Substitutions in a minibinder against a peptidase inhibitor family I36 protein

A site made mostly of loops poses a mixed chemical problem: nonpolar side chains lie among charged groups and exposed backbone, and covering any polar group costs it its bonds to water. Here such a site on a peptidase inhibitor family I36 protein faces a helical minibinder of 92 residues.

Target sequence: MAVGAALAASLLTASPAVAMWIDDNPGPAVDSCPPGNVCVYDALIPVGMTPEHRYYYYGSYNFVNETNDHTVWNNQTGGARALLCLGYNGTNCTVTIPAGQAFHGSLTPYNSIKLVP

Starting binder sequence: MSEFEKRLLKIKKVLIKLREKGKEVGAIPASEVDRLANEAIKKVDESLEEYLKTGGKVDEEATLKQNGKNLIEVVEKLGIDPKDAMKIVRSV

Folding the sequences together gives this model.
């Protein structure tokens, strides 16, 4: 069927099962993020990259031109969380990245990140 | 060896493992897996050659970013699950 062929091609080029995920063991694969920081990488798989942003203090940070696939590594300690928020200024947060874990996926829907204890 | 060279070599080692993984996945013919992975590997080698030839006078950040993007394209075109690609990255 022509529909089946189109779906097969889509599955070969972009797997719908892997739109975004949280990696519970990102290091040492994700690099150059100092302890206590949350780091943003401009790649779905940030091999050999340094982060484009390093956030240290609790609070919210609005994204500017952070579209398409990124990696966000929460290298904070003490159970501190990093939240991806649909709104600006840390509002309407729908993704929680636990301490020591990394988000992989598109940041296009998100307008801010919020670092909380 | 410089951090830049170490990072490029890590990308190359990952690409070599991705080539083998692509053959296991079987989403495209093995000859196409080789063509795509080897093209990206060649670009890493060219980046290393330029670095050495110029005595390090290259845009390191831009070079690493471009080779990283080339690697992601290989993952996508070979039909490799990005989670499995990250496991390969960890193994290197």

All structures, and all verdicts on whether binding rises, falls or holds, are computed rather than measured. Each step alters the template, meaning the best design so far, and is compared with it.

Step 1. Scoring of methionine 86 to isoleucine, in helix 4, places it below the template. Both side chains rest against the target's Trp21, Ile45 and His104, so the contacts do not explain the drop. Flexible methionine may fit this surface better than a branched residue.

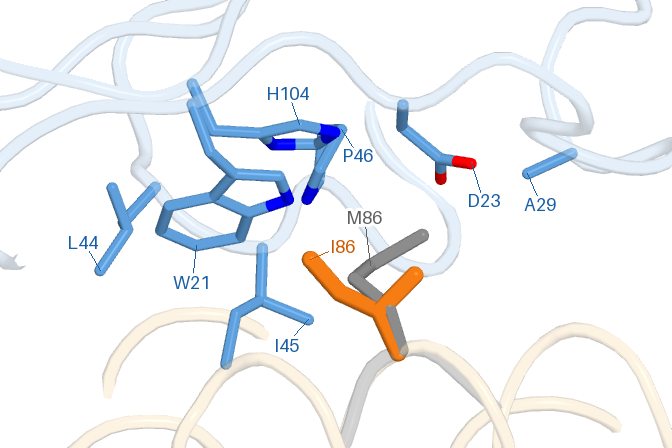
Methionine 86 (gray) to isoleucine (orange), with target residues including Trp21, Ile45 and His104 in blue. The close-ups each come from a single predicted structure, whose polar contacts are dashed; the description keeps to bonds found in a majority of the models.

Step 2. Against the target, the valine 14 to tryptophan form is predicted to perform far worse than the template. This helix 1 valine only grazes target Val47, and the variant yields no reliable model of the complex. The indole ring may simply lack room.

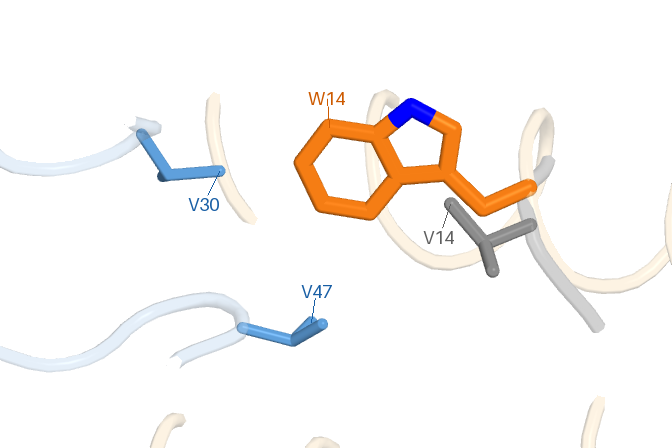
Valine 14 to tryptophan, with target Val30 and Val47.

Step 3. Assuming the binder acquires valine 89 to leucine in helix 4, the complex is expected to be less stable. Leucine keeps target Val47 but loses Ala29. Binder Arg7 also loses its bonds to target Asp31 and Gly48, and binder Lys10 leaves Val47, suggesting that the extra bulk shifts the binder.

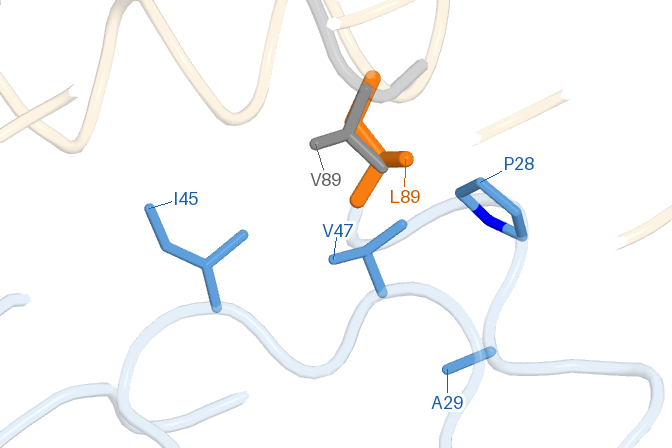
Valine 89 to leucine, with target Ala29 and Val47.

Step 4. Relative to the template, lysine 83 to glutamate in helix 4 makes a roughly equivalent binder in the prediction, and is not kept. Glutamate still lies against target Trp21 but no longer Val18. A positive charge appears dispensable here.

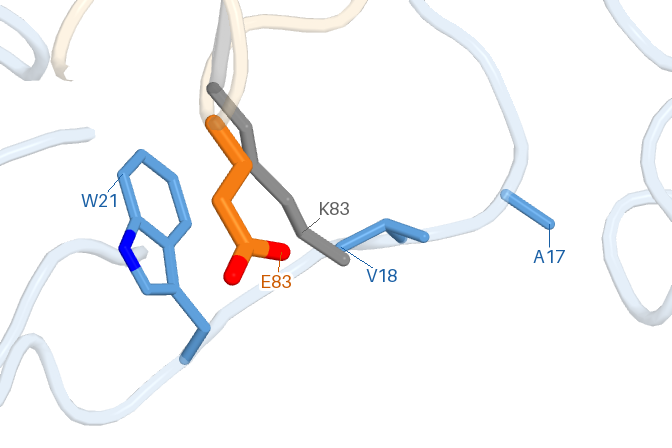
Lysine 83 to glutamate, with target Val18 and Trp21.

Step 5. After methionine 86 to glutamate, the computed affinity is much lower. The variant cannot be placed on the target with confidence. A carboxylate probably pays heavily for shedding water where methionine meets target Trp21 and Ile45.

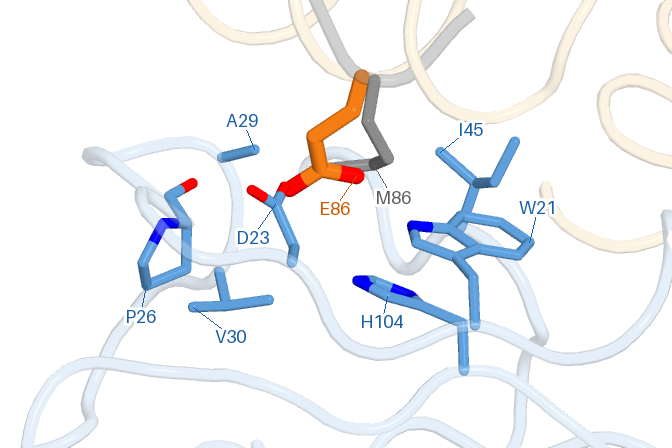
Methionine 86 to glutamate, with target Trp21, Ile45 and His104.

Step 6. All told, the variant with lysine 65 to phenylalanine in helix 3 and methionine 86 to tyrosine is predicted to bind much more weakly. No trustworthy bound arrangement emerges. Phenylalanine cannot form lysine's salt bridge with target Asp42, and tyrosine may crowd methionine's site, but their effects cannot be separated.

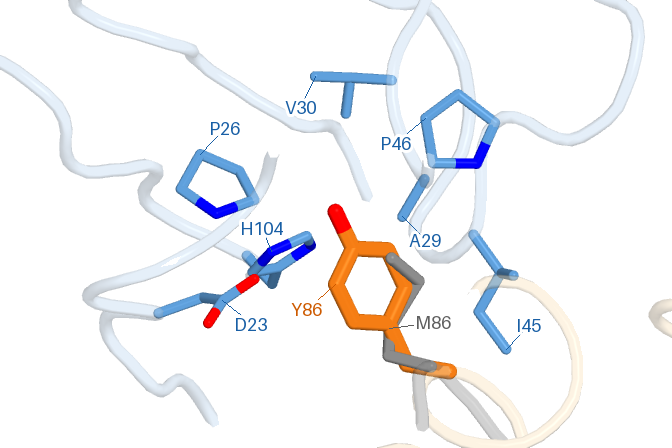
Methionine 86 to tyrosine, with target Ala29, Ile45 and His104.

Step 7. Scoring of lysine 83 to arginine places it above the template, and it is carried forward. Arginine retains target Trp21 and loses Val18, just as glutamate does, so the contacts leave the gain unexplained. Its flat guanidinium group may suit the indole ring.

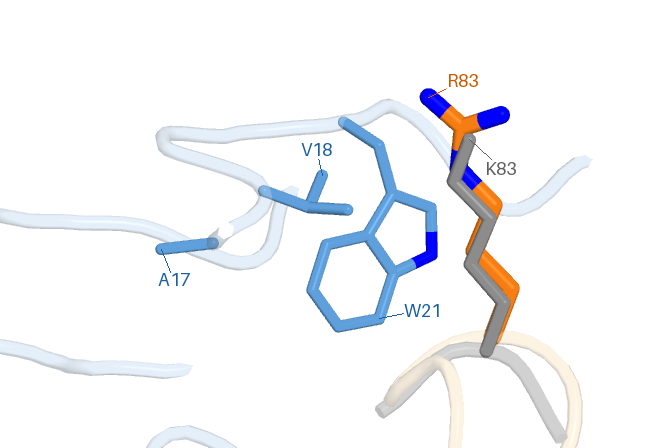
Lysine 83 to arginine, with target Val18 and Trp21.

Step 8. Against the target, the form with arginine 7 to asparagine and proline 82 to tyrosine is predicted to perform far worse than the template. In helix 1, asparagine still touches target Gly48 but lacks arginine's salt bridge to Asp31 and hydrogen bonds to the Gly48 and Met49 backbone. In helix 4, tyrosine keeps target Trp21 and trades Val18 for Leu44 and Ile45. The lost polar bonds, the loss of proline's rigidity, or both could be responsible.

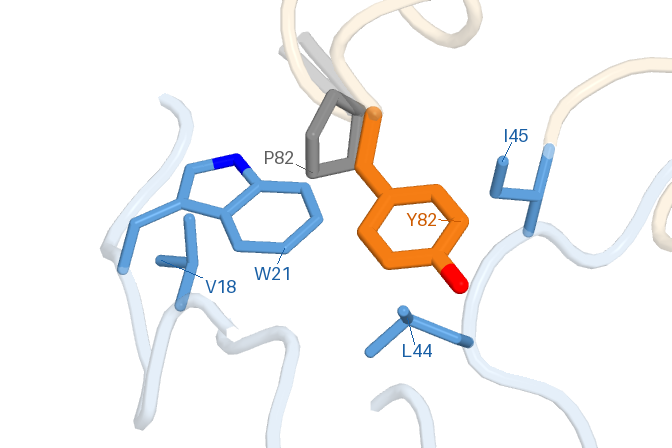
Proline 82 to tyrosine, with target Val18, Trp21, Leu44 and Ile45.

Step 9. Assuming the binder acquires alanine 85 to serine in helix 4, the complex is expected to be about as stable as before, so the template stands. Either small residue merely brushes target Ile45. Binder Ile72 loses its contact with that residue at no evident cost.

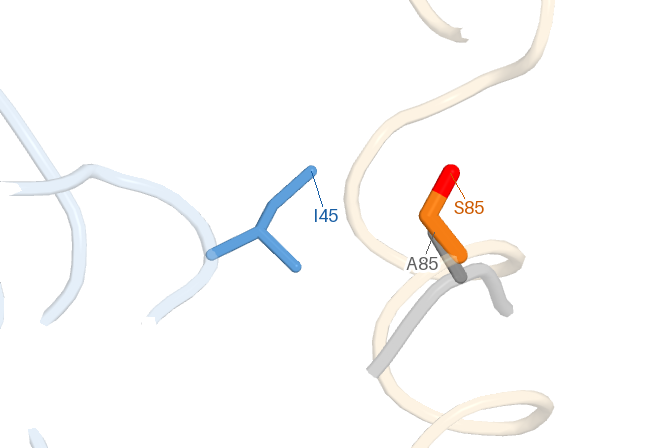
Alanine 85 to serine, with target Ile45.

Step 10. Relative to the template, alanine 27 to glycine gives about equal modelled binding, and is not kept. This binder loop position has no lasting contact with the target in either form, which probably explains its tolerance.

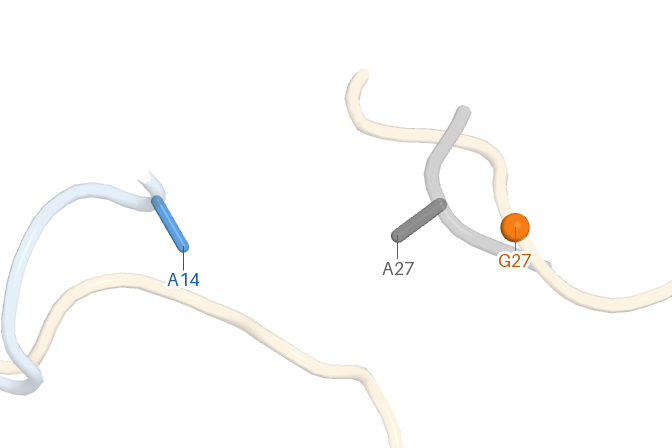
Alanine 27 to glycine, with target Ala14.

Step 11. After leucine 71 to valine in helix 3, the predicted affinity is about the same, and leucine stays. Both residues touch target Val47. Binder Ile11 gains target Gly48, while binder Ile72 moves from target Ile45 to Ala43, so small adjustments may absorb the shorter side chain.

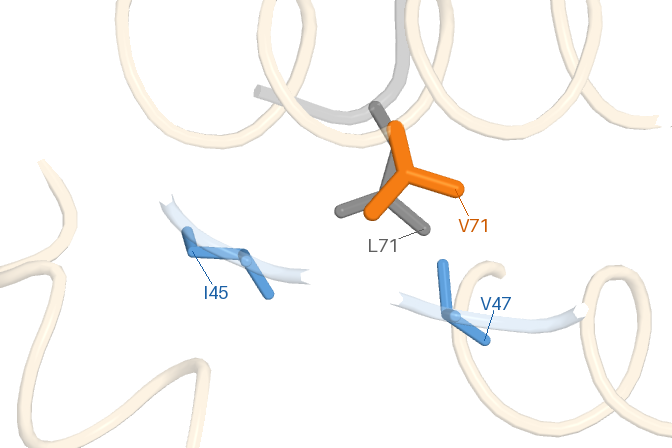
Leucine 71 to valine, with target Ile45 and Val47.

Step 12. All told, the glycine 68 to asparagine variant is predicted to bind much more strongly, and becomes the template. Glycine, in helix 3, makes no persistent contact. Asparagine hydrogen bonds to the backbone of target Ile45 and Val47 and leans on Met49, while binder Ile11 gains target Gly48. An amide both donates and accepts hydrogen bonds, so it probably satisfies backbone groups along this otherwise greasy loop. Replacing glycine may also steady the helix.

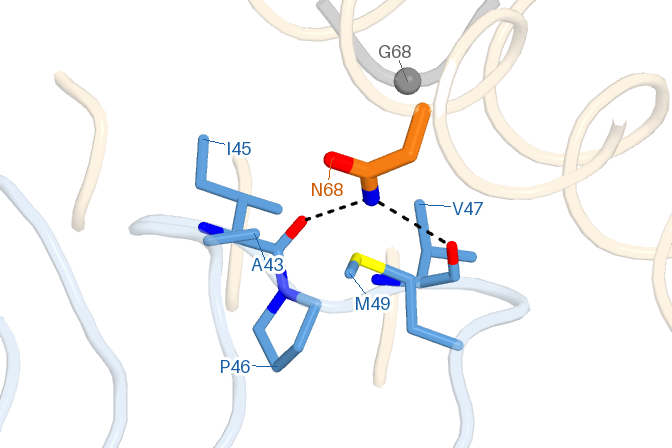
Glycine 68 to asparagine, with target Ile45, Val47 and Met49.

Step 13. Scoring of isoleucine 11 to arginine, in helix 1, places it far below the template. Isoleucine covers target Val47 and Gly48; arginine keeps Val47 and bonds to its backbone but loses Gly48. Binder Arg7 switches a hydrogen bond from target Met49 to Thr50. The new bonds apparently cannot repay the cost of putting a charge into a nonpolar contact.

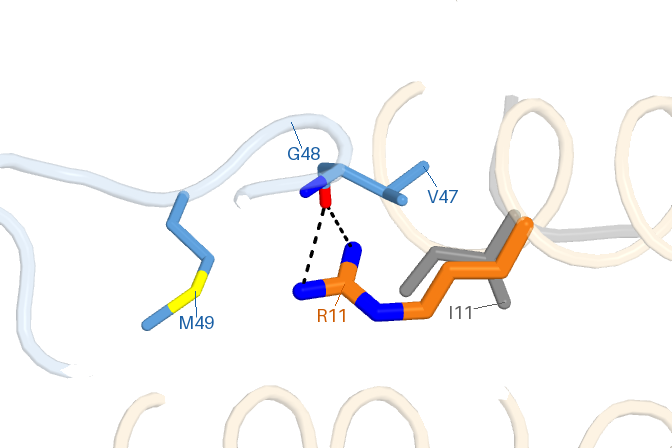
Isoleucine 11 to arginine, with target Val47, Gly48 and Met49.

Step 14. Against the target, the form with lysine 65 to histidine and arginine 90 to valine is predicted to perform roughly on a par with the template, which stays. Lysine by now rests on target Met49, whereas histidine only skims it and Asp42. In helix 4, valine keeps target Pro26 but gives up arginine's contacts with Asn25 and Gly27, including a hydrogen bond to the Asn25 backbone. These contacts may matter little, or the substitutions may offset each other.

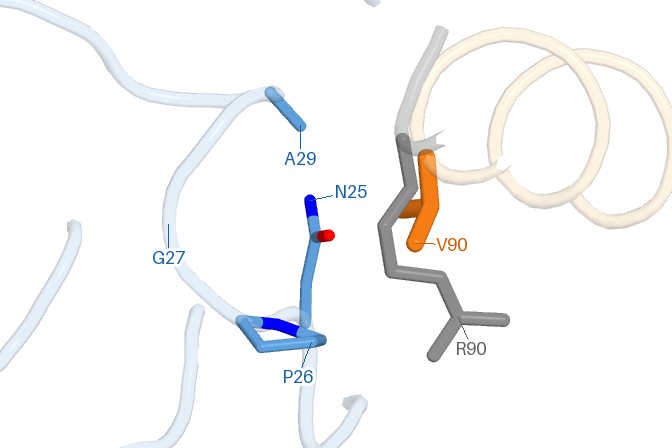
Arginine 90 to valine, with target Asn25, Pro26 and Gly27.

Step 15. Assuming the binder acquires arginine 7 to alanine, the complex is expected to be less stable. Alanine still meets target Gly48 but loses the hydrogen bonds to Ser32 and the Met49 backbone, and binder Ile11 slips off Gly48. A long polar side chain seems useful here, consistent with step 8.

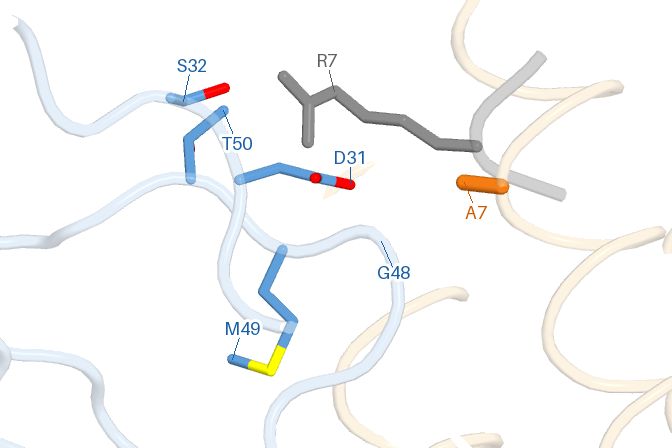
Arginine 7 to alanine, with target Ser32, Gly48 and Met49.

Step 16. Relative to the template, leucine 71 to isoleucine makes a poorer binder in the prediction. Contact with target Val47 persists, but binder Asn68 settles against Val47 and loses its hydrogen bond to target Ile45. Binder Arg7 shifts its backbone bond from target Met49 to Gly48, which binder Ile11 leaves. Since valine is tolerated before Asn68 arrives, disturbance of that asparagine is a likelier cause than branching alone.

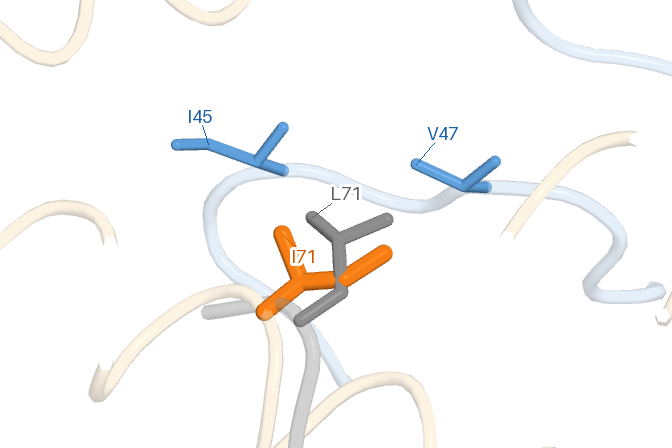
Leucine 71 to isoleucine, with target Ile45 and Val47.

Step 17. After valine 89 to alanine and arginine 90 to lysine, the computed affinity is higher, and both are kept. Where valine sits firmly against target Val47, alanine only grazes it, Pro28 and Ala29. Lysine preserves the hydrogen bond to the target's Asn25 backbone, adds a salt bridge to Asp23, and lies on Pro28 instead of Asn25, Pro26 and Gly27. Binder Met86 gains target Ala29. Helix 4 may seat better, although neither substitution can be credited alone.

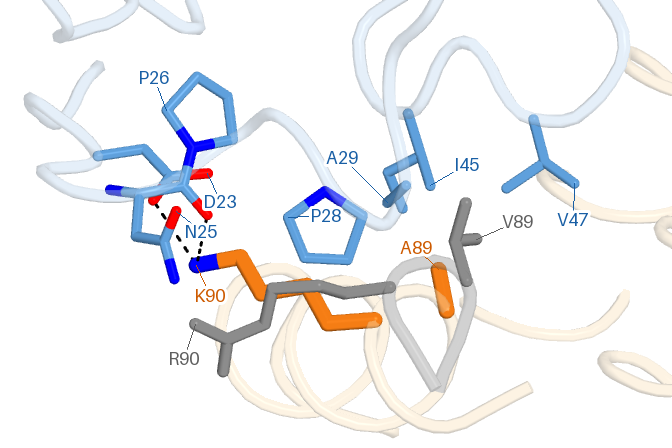
Valine 89 to alanine and arginine 90 to lysine, with target Asp23, Asn25, Pro28, Ala29 and Val47.

The best design carries Asn68, Arg83, Ala89 and Lys90. It ranks far above the start, and its interface is predicted with confidence.

Final binder sequence: MSEFEKRLLKIKKVLIKLREKGKEVGAIPASEVDRLANEAIKKVDESLEEYLKTGGKVDEEATLKQNNKNLIEVVEKLGIDPRDAMKIAKSV

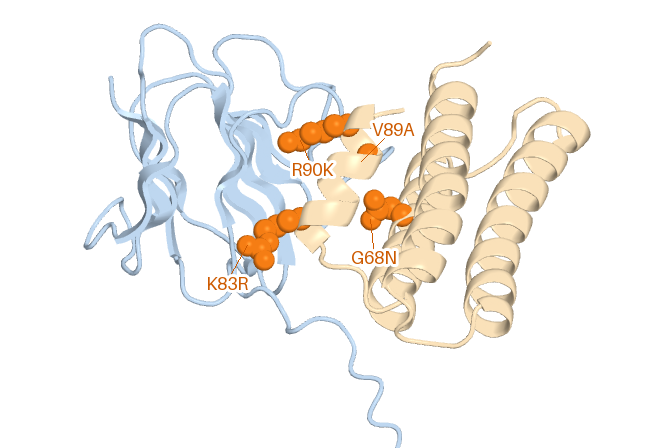
The final complex, with the target pale blue, the binder pale orange and side chains that differ from the start as orange spheres.

The predictions favor a binder that surrounds the target's Ile45 and Val47 with aliphatic side chains while bonding to the backbone of the same loop. Binder Ile11, Val14, Leu71, Ile72 and Val75 supply the nonpolar surface, and Asn68, the largest gain in the series, supplies an amide for the backbone. Binder Arg7 adds long polar reach to target Asp31, Ser32 and Met49.

Around target Trp21, beside binder Pro82, the models prefer arginine at binder position 83 and flexible, nonpolar methionine at 86. They also favor a small residue at 89 paired with lysine at 90, which reaches target Asp23. Binder positions 27 and 85 tolerate the small changes tried. The predictions argue against charge at 11 or 86, extra bulk at 14 or 89, isoleucine at 71 or 86, and shortening the side chain at 7.